Client: The target is an actinomycete protein containing a pyridoxamine 5'-phosphate oxidase N-terminal domain, and the binder is an antibody Fv.

The target sequence is: MKDWNDAARLFSTTAVAHLATLQPDGAPQVVPLWIDRHGDDALVLFSGAGSRKDRNITRDARVALSITAPDDPYVMAAVRGTVVERVEGEAGMALIDGLSQKYAGKPYGVREGLVAFIIRPTSWWSHDYGDAG

The starting design is: VH: EVQLQESGPSLVKPSQTLSLTCSVTGDSITSDYWSWIRKFPGNKLEYMGYISYSGNTLYHPSLKSRISITRDTSKNQYYLQLNSVTTEDTATYYCARDLLDYWGQGTSVTVSS VL: DIVLTQSPATLSVTPGDSVSLSCRASQSVEDELHWYQQKSHESPRLLIKYADELESGIPSRFSGSGSGTDFTLSINSVETEDFGMYFCQQNDIGLFTFGGGTKLEIK

In silico complex, binder last:
Amino acid sequence: MKDWNDAARLFSTTAVAHLATLQPDGAPQVVPLWIDRHGDDALVLFSGAGSRKDRNITRDARVALSITAPDDPYVMAAVRGTVVERVEGEAGMALIDGLSQKYAGKPYGVREGLVAFIIRPTSWWSHDYGDAG
Amino acid sequence: EVQLQESGPSLVKPSQTLSLTCSVTGDSITSDYWSWIRKFPGNKLEYMGYISYSGNTLYHPSLKSRISITRDTSKNQYYLQLNSVTTEDTATYYCARDLLDYWGQGTSVTVSS
Amino acid sequence: DIVLTQSPATLSVTPGDSVSLSCRASQSVEDELHWYQQKSHESPRLLIKYADELESGIPSRFSGSGSGTDFTLSINSVETEDFGMYFCQQNDIGLFTFGGGTKLEIK
């Protein structure tokens, strides 16, 4: 099943996603983080400016994500994609505050030194033994 | 090999502007974070701010009103300007690539009448 | 801002001793914590990056550990060239910040 809306469904929830990035030597780094859908066809997440994630993405924009439902490890999705936009300043903070509101119910406490990333998926799959959708 | 070198005056009078240059070889300043750090008498380090590969800056809150970090990508240099200096700004100033691996030799700046 | 608190402020030791230096962050910095050495009249030198990754060219007697808020730099069998200042630094979130430093001195 390769419908983007099926794969993207978990990313709209409060499930924690796992982001893979590429280190300078090509080895993967994987970190848990907050994520959301961005418009109809993208994902959004954030990091500290100058963090390992930011440095990896800036050098090589190819990323991968996995996510599972908190209550059912067989409800899952995976995405490969490319970071297509790095959003700083007030626009970036607005995206980050949206993520913080979803996961923590409040604006994000750190107000500077952050960056949001917009990811365009290039391939995806999802799995759900229960209801489709 | 990445190398950084600070240059500028060693003596600046109070109320004047301190201007320093960091010259970078072996890497492009459009490909990382480029920082200014200072070390006060008494061995305390202060991270003053950075200019990123995209030209965005972030400054220490206590310095925001009087600091400017800029760059000239054609010369592969970046600059510190600190306005309205006082004797409290006497320090050794360092430029550094991305907090991890390469520092300049440092330049000692005294603010005195 | 994230505050890094280093302790102790001064360690007096004899060459051959093994020591641990502490860095505590005011909130989690994940593994984005780095250790630098600065000897008299020298620029700081990166020792450990990302909490536990030994920088190339640094002797194996140096090691790092910790994550989140509590980090340790360990020196196994201190040598005479190890005396100097040690700083931790974080780059995880917000403005990058340094700890106040630990002076390692001969007893």

What is the site like?

Consultant: It centres on a loop, Ala49 to Ser51, and a helical stretch bearing Arg52, Lys53, Asp54, Arg55 and Thr58. Around these lie strand residues such as Gln29, Gly48, Arg86 and Leu114, and loop residues including Glu88, Tyr108 and Glu112. Binder residues take H: for the heavy chain and L: for the light, target residues have no prefix, and numbering is sequential along each chain. All structures and binding outcomes here are computed, not measured. We compare each variant with the incumbent, the best design so far.

Client: In CDR-H1, H:Tyr33 lies against Ala49 and Gly50 and hydrogen-bonds to the Gly50 backbone, Asp54 and Arg86. Suppose serine goes in place of H:Tyr33. What happens to binding?

Consultant: It is predicted to weaken. Serine makes no lasting contact, and the salt bridges from H:Asp32 to Arg55 and L:Glu30 to Lys53 disappear, though H:Ser52 gains a hydrogen bond to Glu88. Serine keeps a hydroxyl, but presumably lacks the reach of the ring.

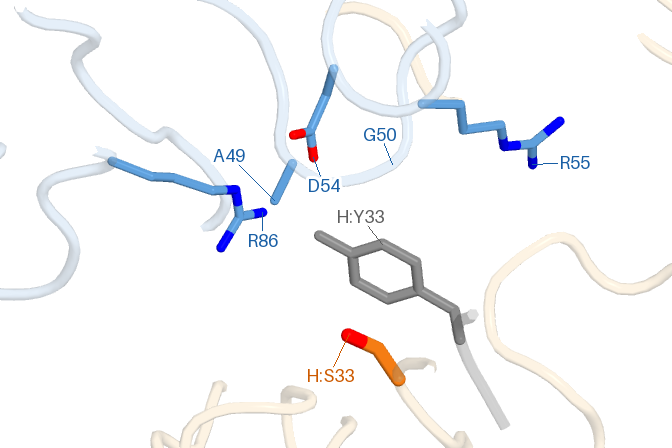
Serine in place of H:Tyr33 near Gly50, Asp54 and Arg86, with the old side chain gray, the new one orange and target residues blue. Dashes in these pictures mark polar contacts in a single prediction; some don't hold up in repeat predictions, and the text doesn't count them.

Client: H:Ser54 and H:Asn56 in CDR-H2 both hydrogen-bond to Glu88. Say whether asparagine in place of H:Ser54, with serine in place of H:Asn56, raises binding.

Consultant: It does in the prediction, and this variant becomes the incumbent. Both new residues still bond to Glu88, and H:Leu58 gains contact with Gly113. The exchanged donors may fit the carboxylate better, but neither edit can be credited alone.

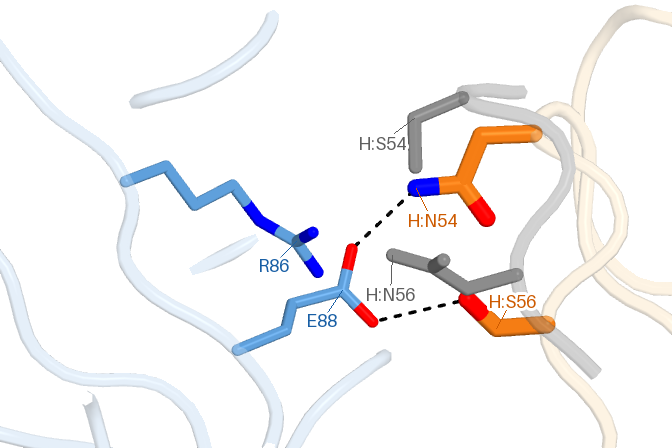
Asparagine in place of H:Ser54 and serine in place of H:Asn56, with Arg86 and Glu88.

Client: L:Glu30 in CDR-L1 forms a salt bridge with Lys53. Should aspartate in place of L:Glu30 be avoided?

Consultant: Not necessarily; it is predicted to be about neutral, and the incumbent stays. The shorter acid only grazes Lys53, which suggests this bridge contributes little here.

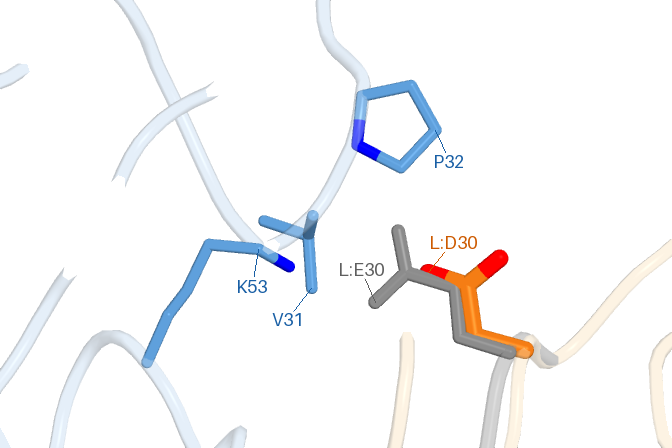
Aspartate in place of L:Glu30, with Val31, Pro32 and Lys53.

Client: H:Leu58 in CDR-H2 rests against Glu112 and Gly113, while L:Phe96 in CDR-L3 brushes Ala49 and Gly50. Is binding worse or better with arginine in place of H:Leu58 and leucine in place of L:Phe96?

Consultant: Far worse, by prediction. The modelled placement is too uncertain to read contacts from. Arginine might seem a natural partner for Glu112, but nothing supports that pairing here, and either edit could be responsible.

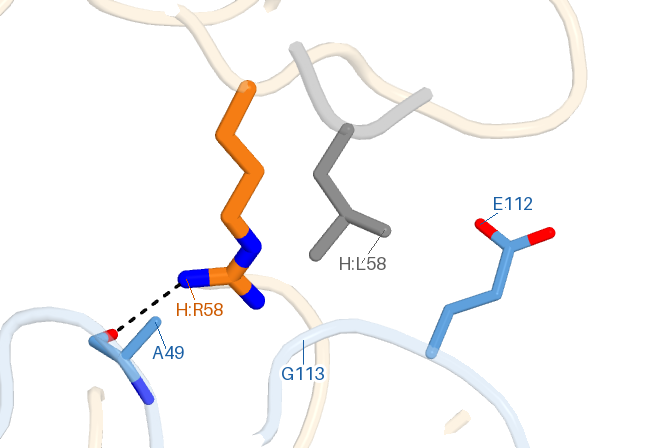
Arginine in place of H:Leu58, with Ala49, Glu112 and Gly113.

Client: H:Tyr33 still covers Gly50 and bonds to its backbone, Asp54 and Arg86. Can you tell me whether valine in place of H:Tyr33 improves or worsens binding?

Consultant: It is expected to worsen it. Valine holds no stable contact. H:Tyr50 settles against Ala49, but H:Tyr53 trades its hydrogen bond to Arg86 for simple packing, and H:Asn54 and L:Glu30 let go of Glu88 and Lys53. A short hydrophobic group apparently cannot replace a long ring with a polar tip.

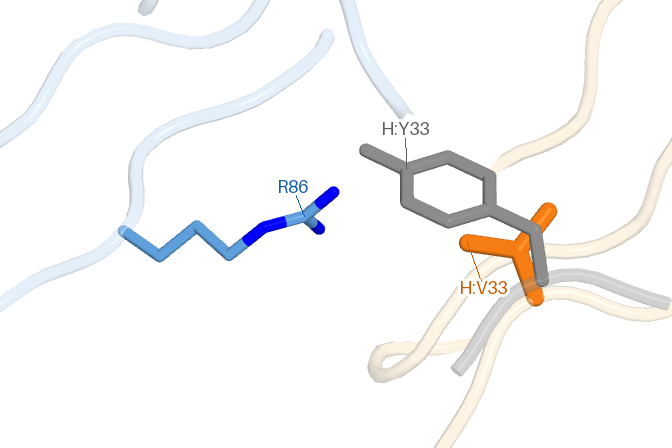
Valine in place of H:Tyr33, with Arg86, the old binder being laid onto the new pose.

Client: L:Tyr50 in CDR-L2 lies against Arg52. Would methionine in place of L:Tyr50 make a stronger or weaker candidate?

Consultant: Much weaker, the prediction suggests. Methionine also lies against Arg52, so the contacts don't explain the drop. An aromatic face may suit arginine's flat, charged end better than a flexible chain does.

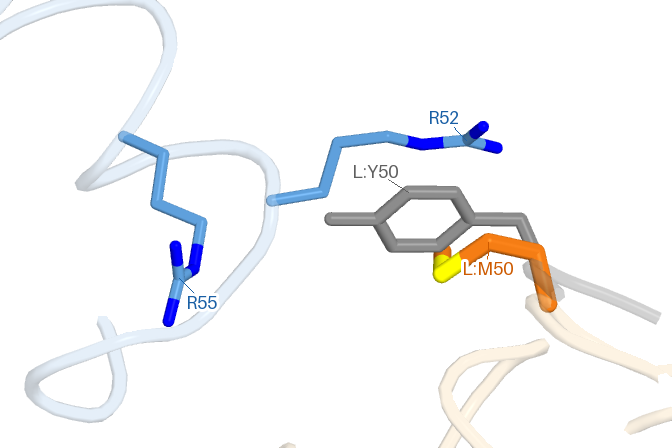
Methionine in place of L:Tyr50, with Arg52 and Arg55.

Client: H:Asn54 and H:Ser56 both bond to Glu88. Suppose we put lysine in place of H:Asn54 and histidine in place of H:Ser56. What happens?

Consultant: Binding is predicted to fall. Lysine finds no steady partner despite its complementary charge, and histidine only skims Arg86. The hydrogen bonds from H:Tyr33 to Gly50 and H:Tyr53 to Arg86 also go. Larger residues may fit poorly here, and Arg86 could discourage added positive charge.

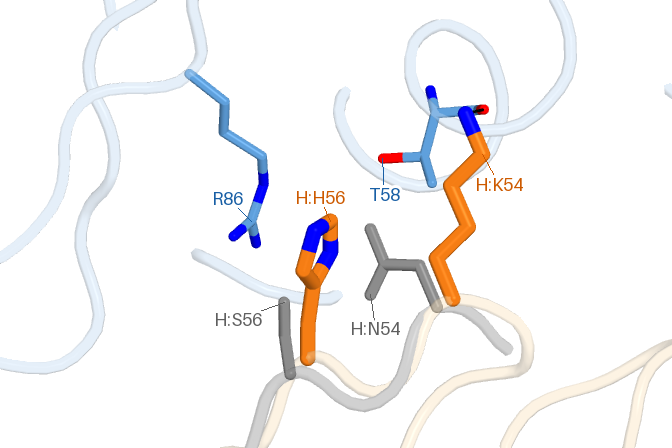
Lysine in place of H:Asn54 and histidine in place of H:Ser56, with Thr58 and Arg86, the old binder being laid onto the new pose.

Client: L:Glu32 in CDR-L1 sits against Ser51 and Arg52 and bonds to the Arg52 backbone. L:Ile93 in CDR-L3 meets Tyr108 and Leu114. Say whether methionine in place of L:Glu32, with leucine in place of L:Ile93, raises binding.

Consultant: It doesn't; predicted binding is lower. Methionine keeps the packing but cannot make the same hydrogen bond, and leucine only brushes Gly48, Tyr108 and Leu114. L:Asn91 also loses its bond to the Gly50 backbone. Lost polar anchoring, looser hydrophobic fit or both could be the cause.

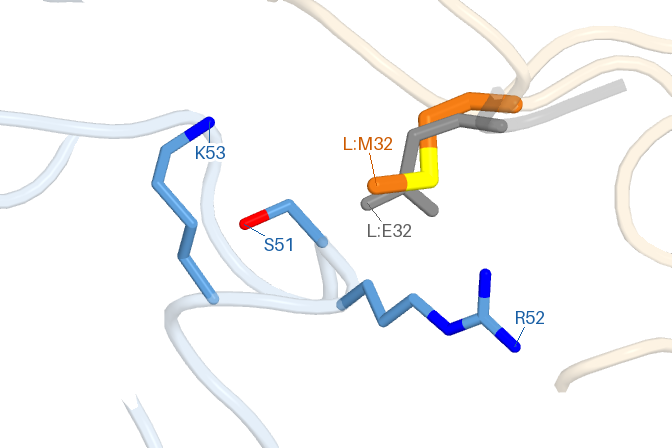
Methionine in place of L:Glu32, with Ser51, Arg52 and Lys53.

Client: H:Asp98 in CDR-H3 presses against Arg55 and forms a salt bridge with it. Should glycine in place of H:Asp98 be avoided?

Consultant: No, it boosts predicted binding, and this is the new incumbent. Glycine hardly contacts Arg55, so the contacts don't account for the gain. Perhaps H:Asp32 already satisfies that arginine, and another acid costs more in shedding its water than it returns.

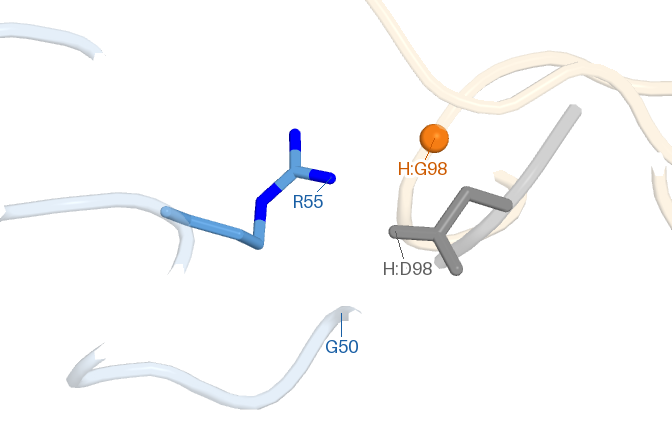
Glycine in place of H:Asp98, with Gly50 and Arg55.

Client: In this incumbent, H:Tyr33 keeps its contacts with Gly50, Asp54 and Arg86. Is binding worse or better with valine in place of H:Tyr33 now?

Consultant: Much worse, as modelled. Valine again fails to engage the target. H:Tyr50, H:Tyr53 and L:Phe96 gain packing against Ala49, Arg86 and Gly50 respectively, but that seems no substitute for the tyrosine's ring and hydrogen bonds.

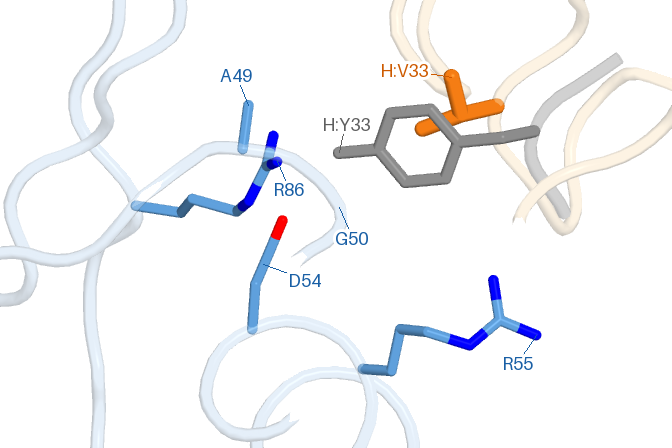
Valine in place of H:Tyr33, with Ala49, Gly50, Asp54, Arg55 and Arg86.

Client: Alongside those H:Tyr33 contacts, H:Tyr53 in CDR-H2 leans on Thr58 and bonds to it and Arg86. Can you tell me whether leucine in place of H:Tyr33, with glycine in place of H:Tyr53, improves or worsens binding?

Consultant: The prediction is that it worsens it. Leucine just grazes Gly50, glycine has no lasting contact, and L:Glu30 loses Lys53. This fits a need for tyrosine at H:33, though the share due to H:53 cannot be separated.

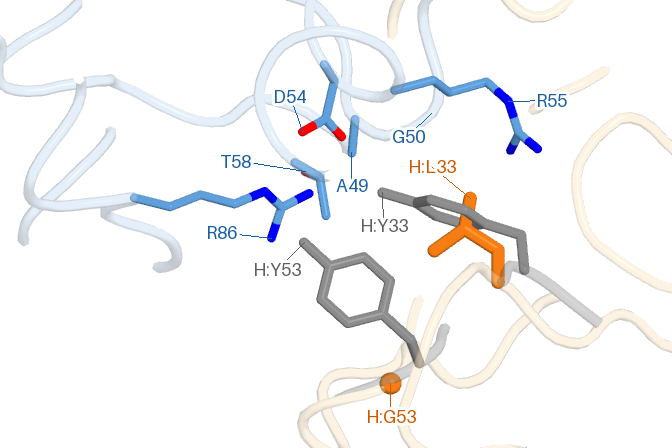
Leucine in place of H:Tyr33 and glycine in place of H:Tyr53, with Gly50, Asp54, Thr58 and Arg86.

Client: L:Tyr50 rests against Arg52, and L:Gly94 in CDR-L3 lightly touches Val110, Glu112 and Gly113. Would aspartate in place of L:Tyr50 and phenylalanine in place of L:Gly94 make a stronger or weaker candidate?

Consultant: Far weaker, it appears from the model. Aspartate does form a salt bridge with Arg52, but the binder shifts and phenylalanine only skims Ala49. H:Tyr33 leaves Gly50 for Arg55, and H:Asp32 loses its bridge. The new bulk may displace the binder, the missing ring may hurt, or both.

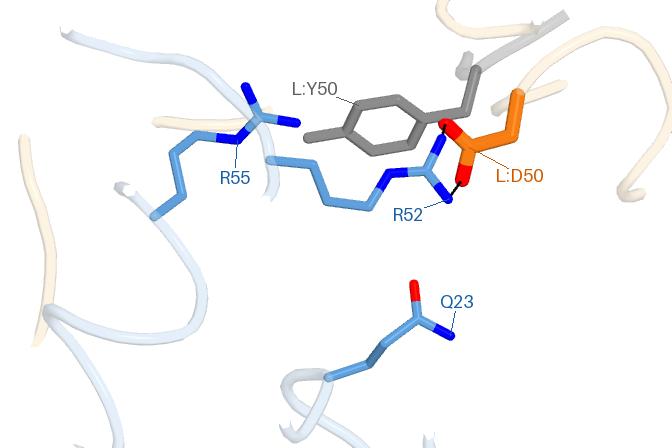
Aspartate in place of L:Tyr50, with Gln23, Arg52 and Arg55.

Client: H:Leu99 in CDR-H3 lies against Arg55, and L:Asp31 in CDR-L1 forms a salt bridge with Arg52. Suppose arginine goes in place of H:Leu99 and isoleucine in place of L:Asp31. What follows?

Consultant: Predicted binding drops sharply. The arginine still contacts Arg55, putting like charges together, while isoleucine merely brushes Gln29 and Arg52. L:Ile93 also comes away from Tyr108 and Leu114. Both edits make the binder more positive opposite a basic helix, a plausible cause.

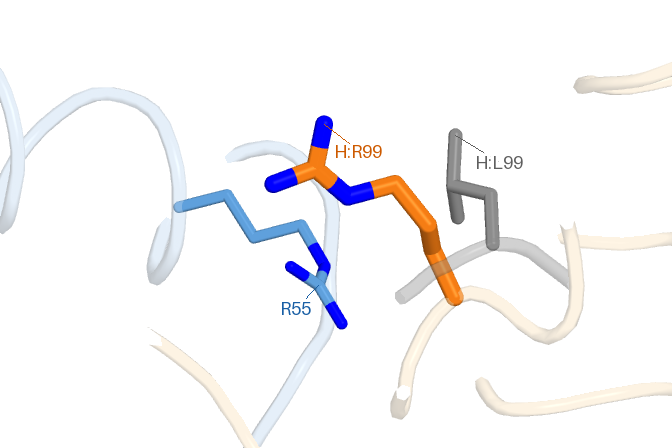
Arginine in place of H:Leu99, with Arg55.

Client: Arg52 has a salt bridge with L:Asp31 and the ring of L:Tyr50 against it. Say whether asparagine in place of each raises binding.

Consultant: It doesn't; binding is expected to decline. L:Asn31 makes only faint contact with Arg52, although L:Asn50 stays against it and L:Phe96 gains contact with Gly50. The arginine loses both a countercharge and an aromatic neighbour, and either may matter.

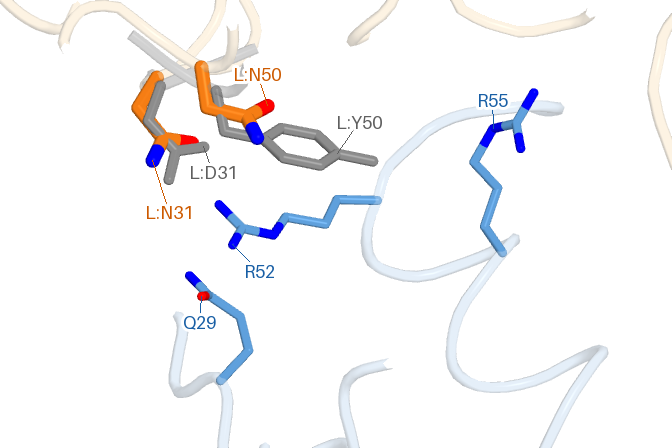
Asparagine in place of both L:Asp31 and L:Tyr50, with Gln29, Arg52 and Arg55.

Client: L:Glu30 pairs with Lys53, and L:Glu32 contacts Ser51 and Arg52, including the Arg52 backbone. Should aspartate in place of both glutamates be avoided?

Consultant: No, predicted binding improves, and this variant becomes the incumbent. Both aspartates keep the old contacts, while L:Asp31 gains a hydrogen bond to Gln29 and L:Asp92 a salt bridge with Lys53. Shorter acids may let the light chain sit closer. The L:30 edit alone was neutral, but on an earlier incumbent, so the credit belongs to the pair.

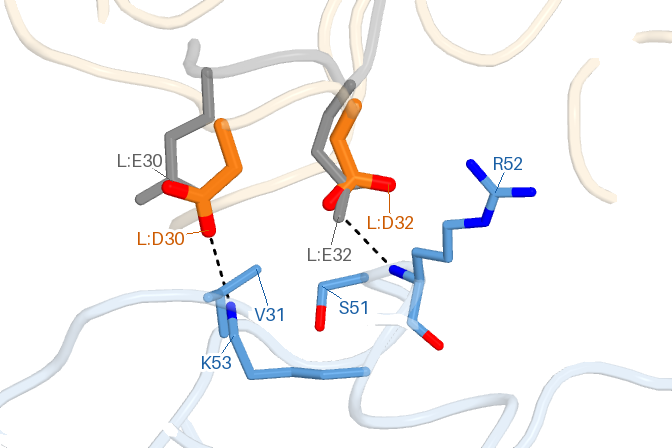
Aspartate in place of both L:Glu30 and L:Glu32, with Val31, Ser51, Arg52 and Lys53.

Client: Which design is best overall?

Consultant: This incumbent, which carries forward H:Asn54, H:Ser56, H:Gly98, L:Asp30 and L:Asp32. It is predicted to bind far better than the start, with a confidently modelled interface.

Its sequence is: VH: EVQLQESGPSLVKPSQTLSLTCSVTGDSITSDYWSWIRKFPGNKLEYMGYISYNGSTLYHPSLKSRISITRDTSKNQYYLQLNSVTTEDTATYYCARGLLDYWGQGTSVTVSS VL: DIVLTQSPATLSVTPGDSVSLSCRASQSVDDDLHWYQQKSHESPRLLIKYADELESGIPSRFSGSGSGTDFTLSINSVETEDFGMYFCQQNDIGLFTFGGGTKLEIK

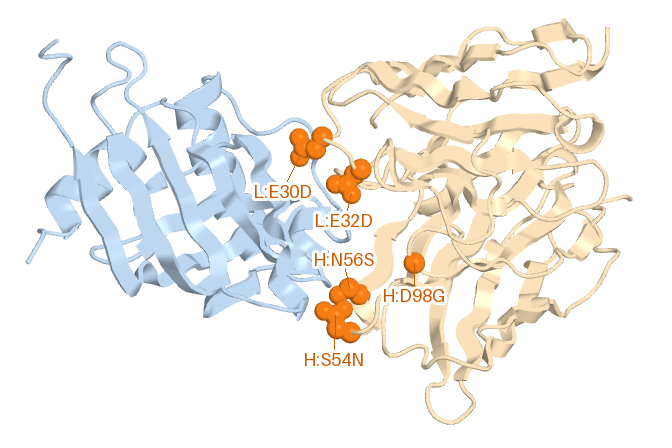
The whole final complex, with the target pale blue, the binder pale orange and side chains that differ from the start as orange spheres.

Client: What does this target want from a binder?

Consultant: The predictions favor tyrosine at H:33, covering Gly50 and bonding to its backbone and Arg86, and tyrosine at L:50 against Arg52. They favor acids facing the basic helix: aspartates at L:30 to L:32, supported by L:Glu53, L:Asp92 and H:Asp32. Yet H:98 does better as glycine, so not every salt bridge pays. Glu88 suits small neutral donors at H:54 and H:56. The best design also keeps H:Leu58 and H:Lys64 at Glu112, L:Asn91 at the Gly50 backbone, and L:Ile93 against Tyr108 and Leu114.

The predictions argue most clearly against replacing H:Tyr33 or L:Tyr50 with nonaromatic residues. Less certainly, because those edits came in pairs, they disfavor positive charge near Arg55, removing the acids at L:31 and L:32, and added bulk at H:54, H:56, H:58 or L:94.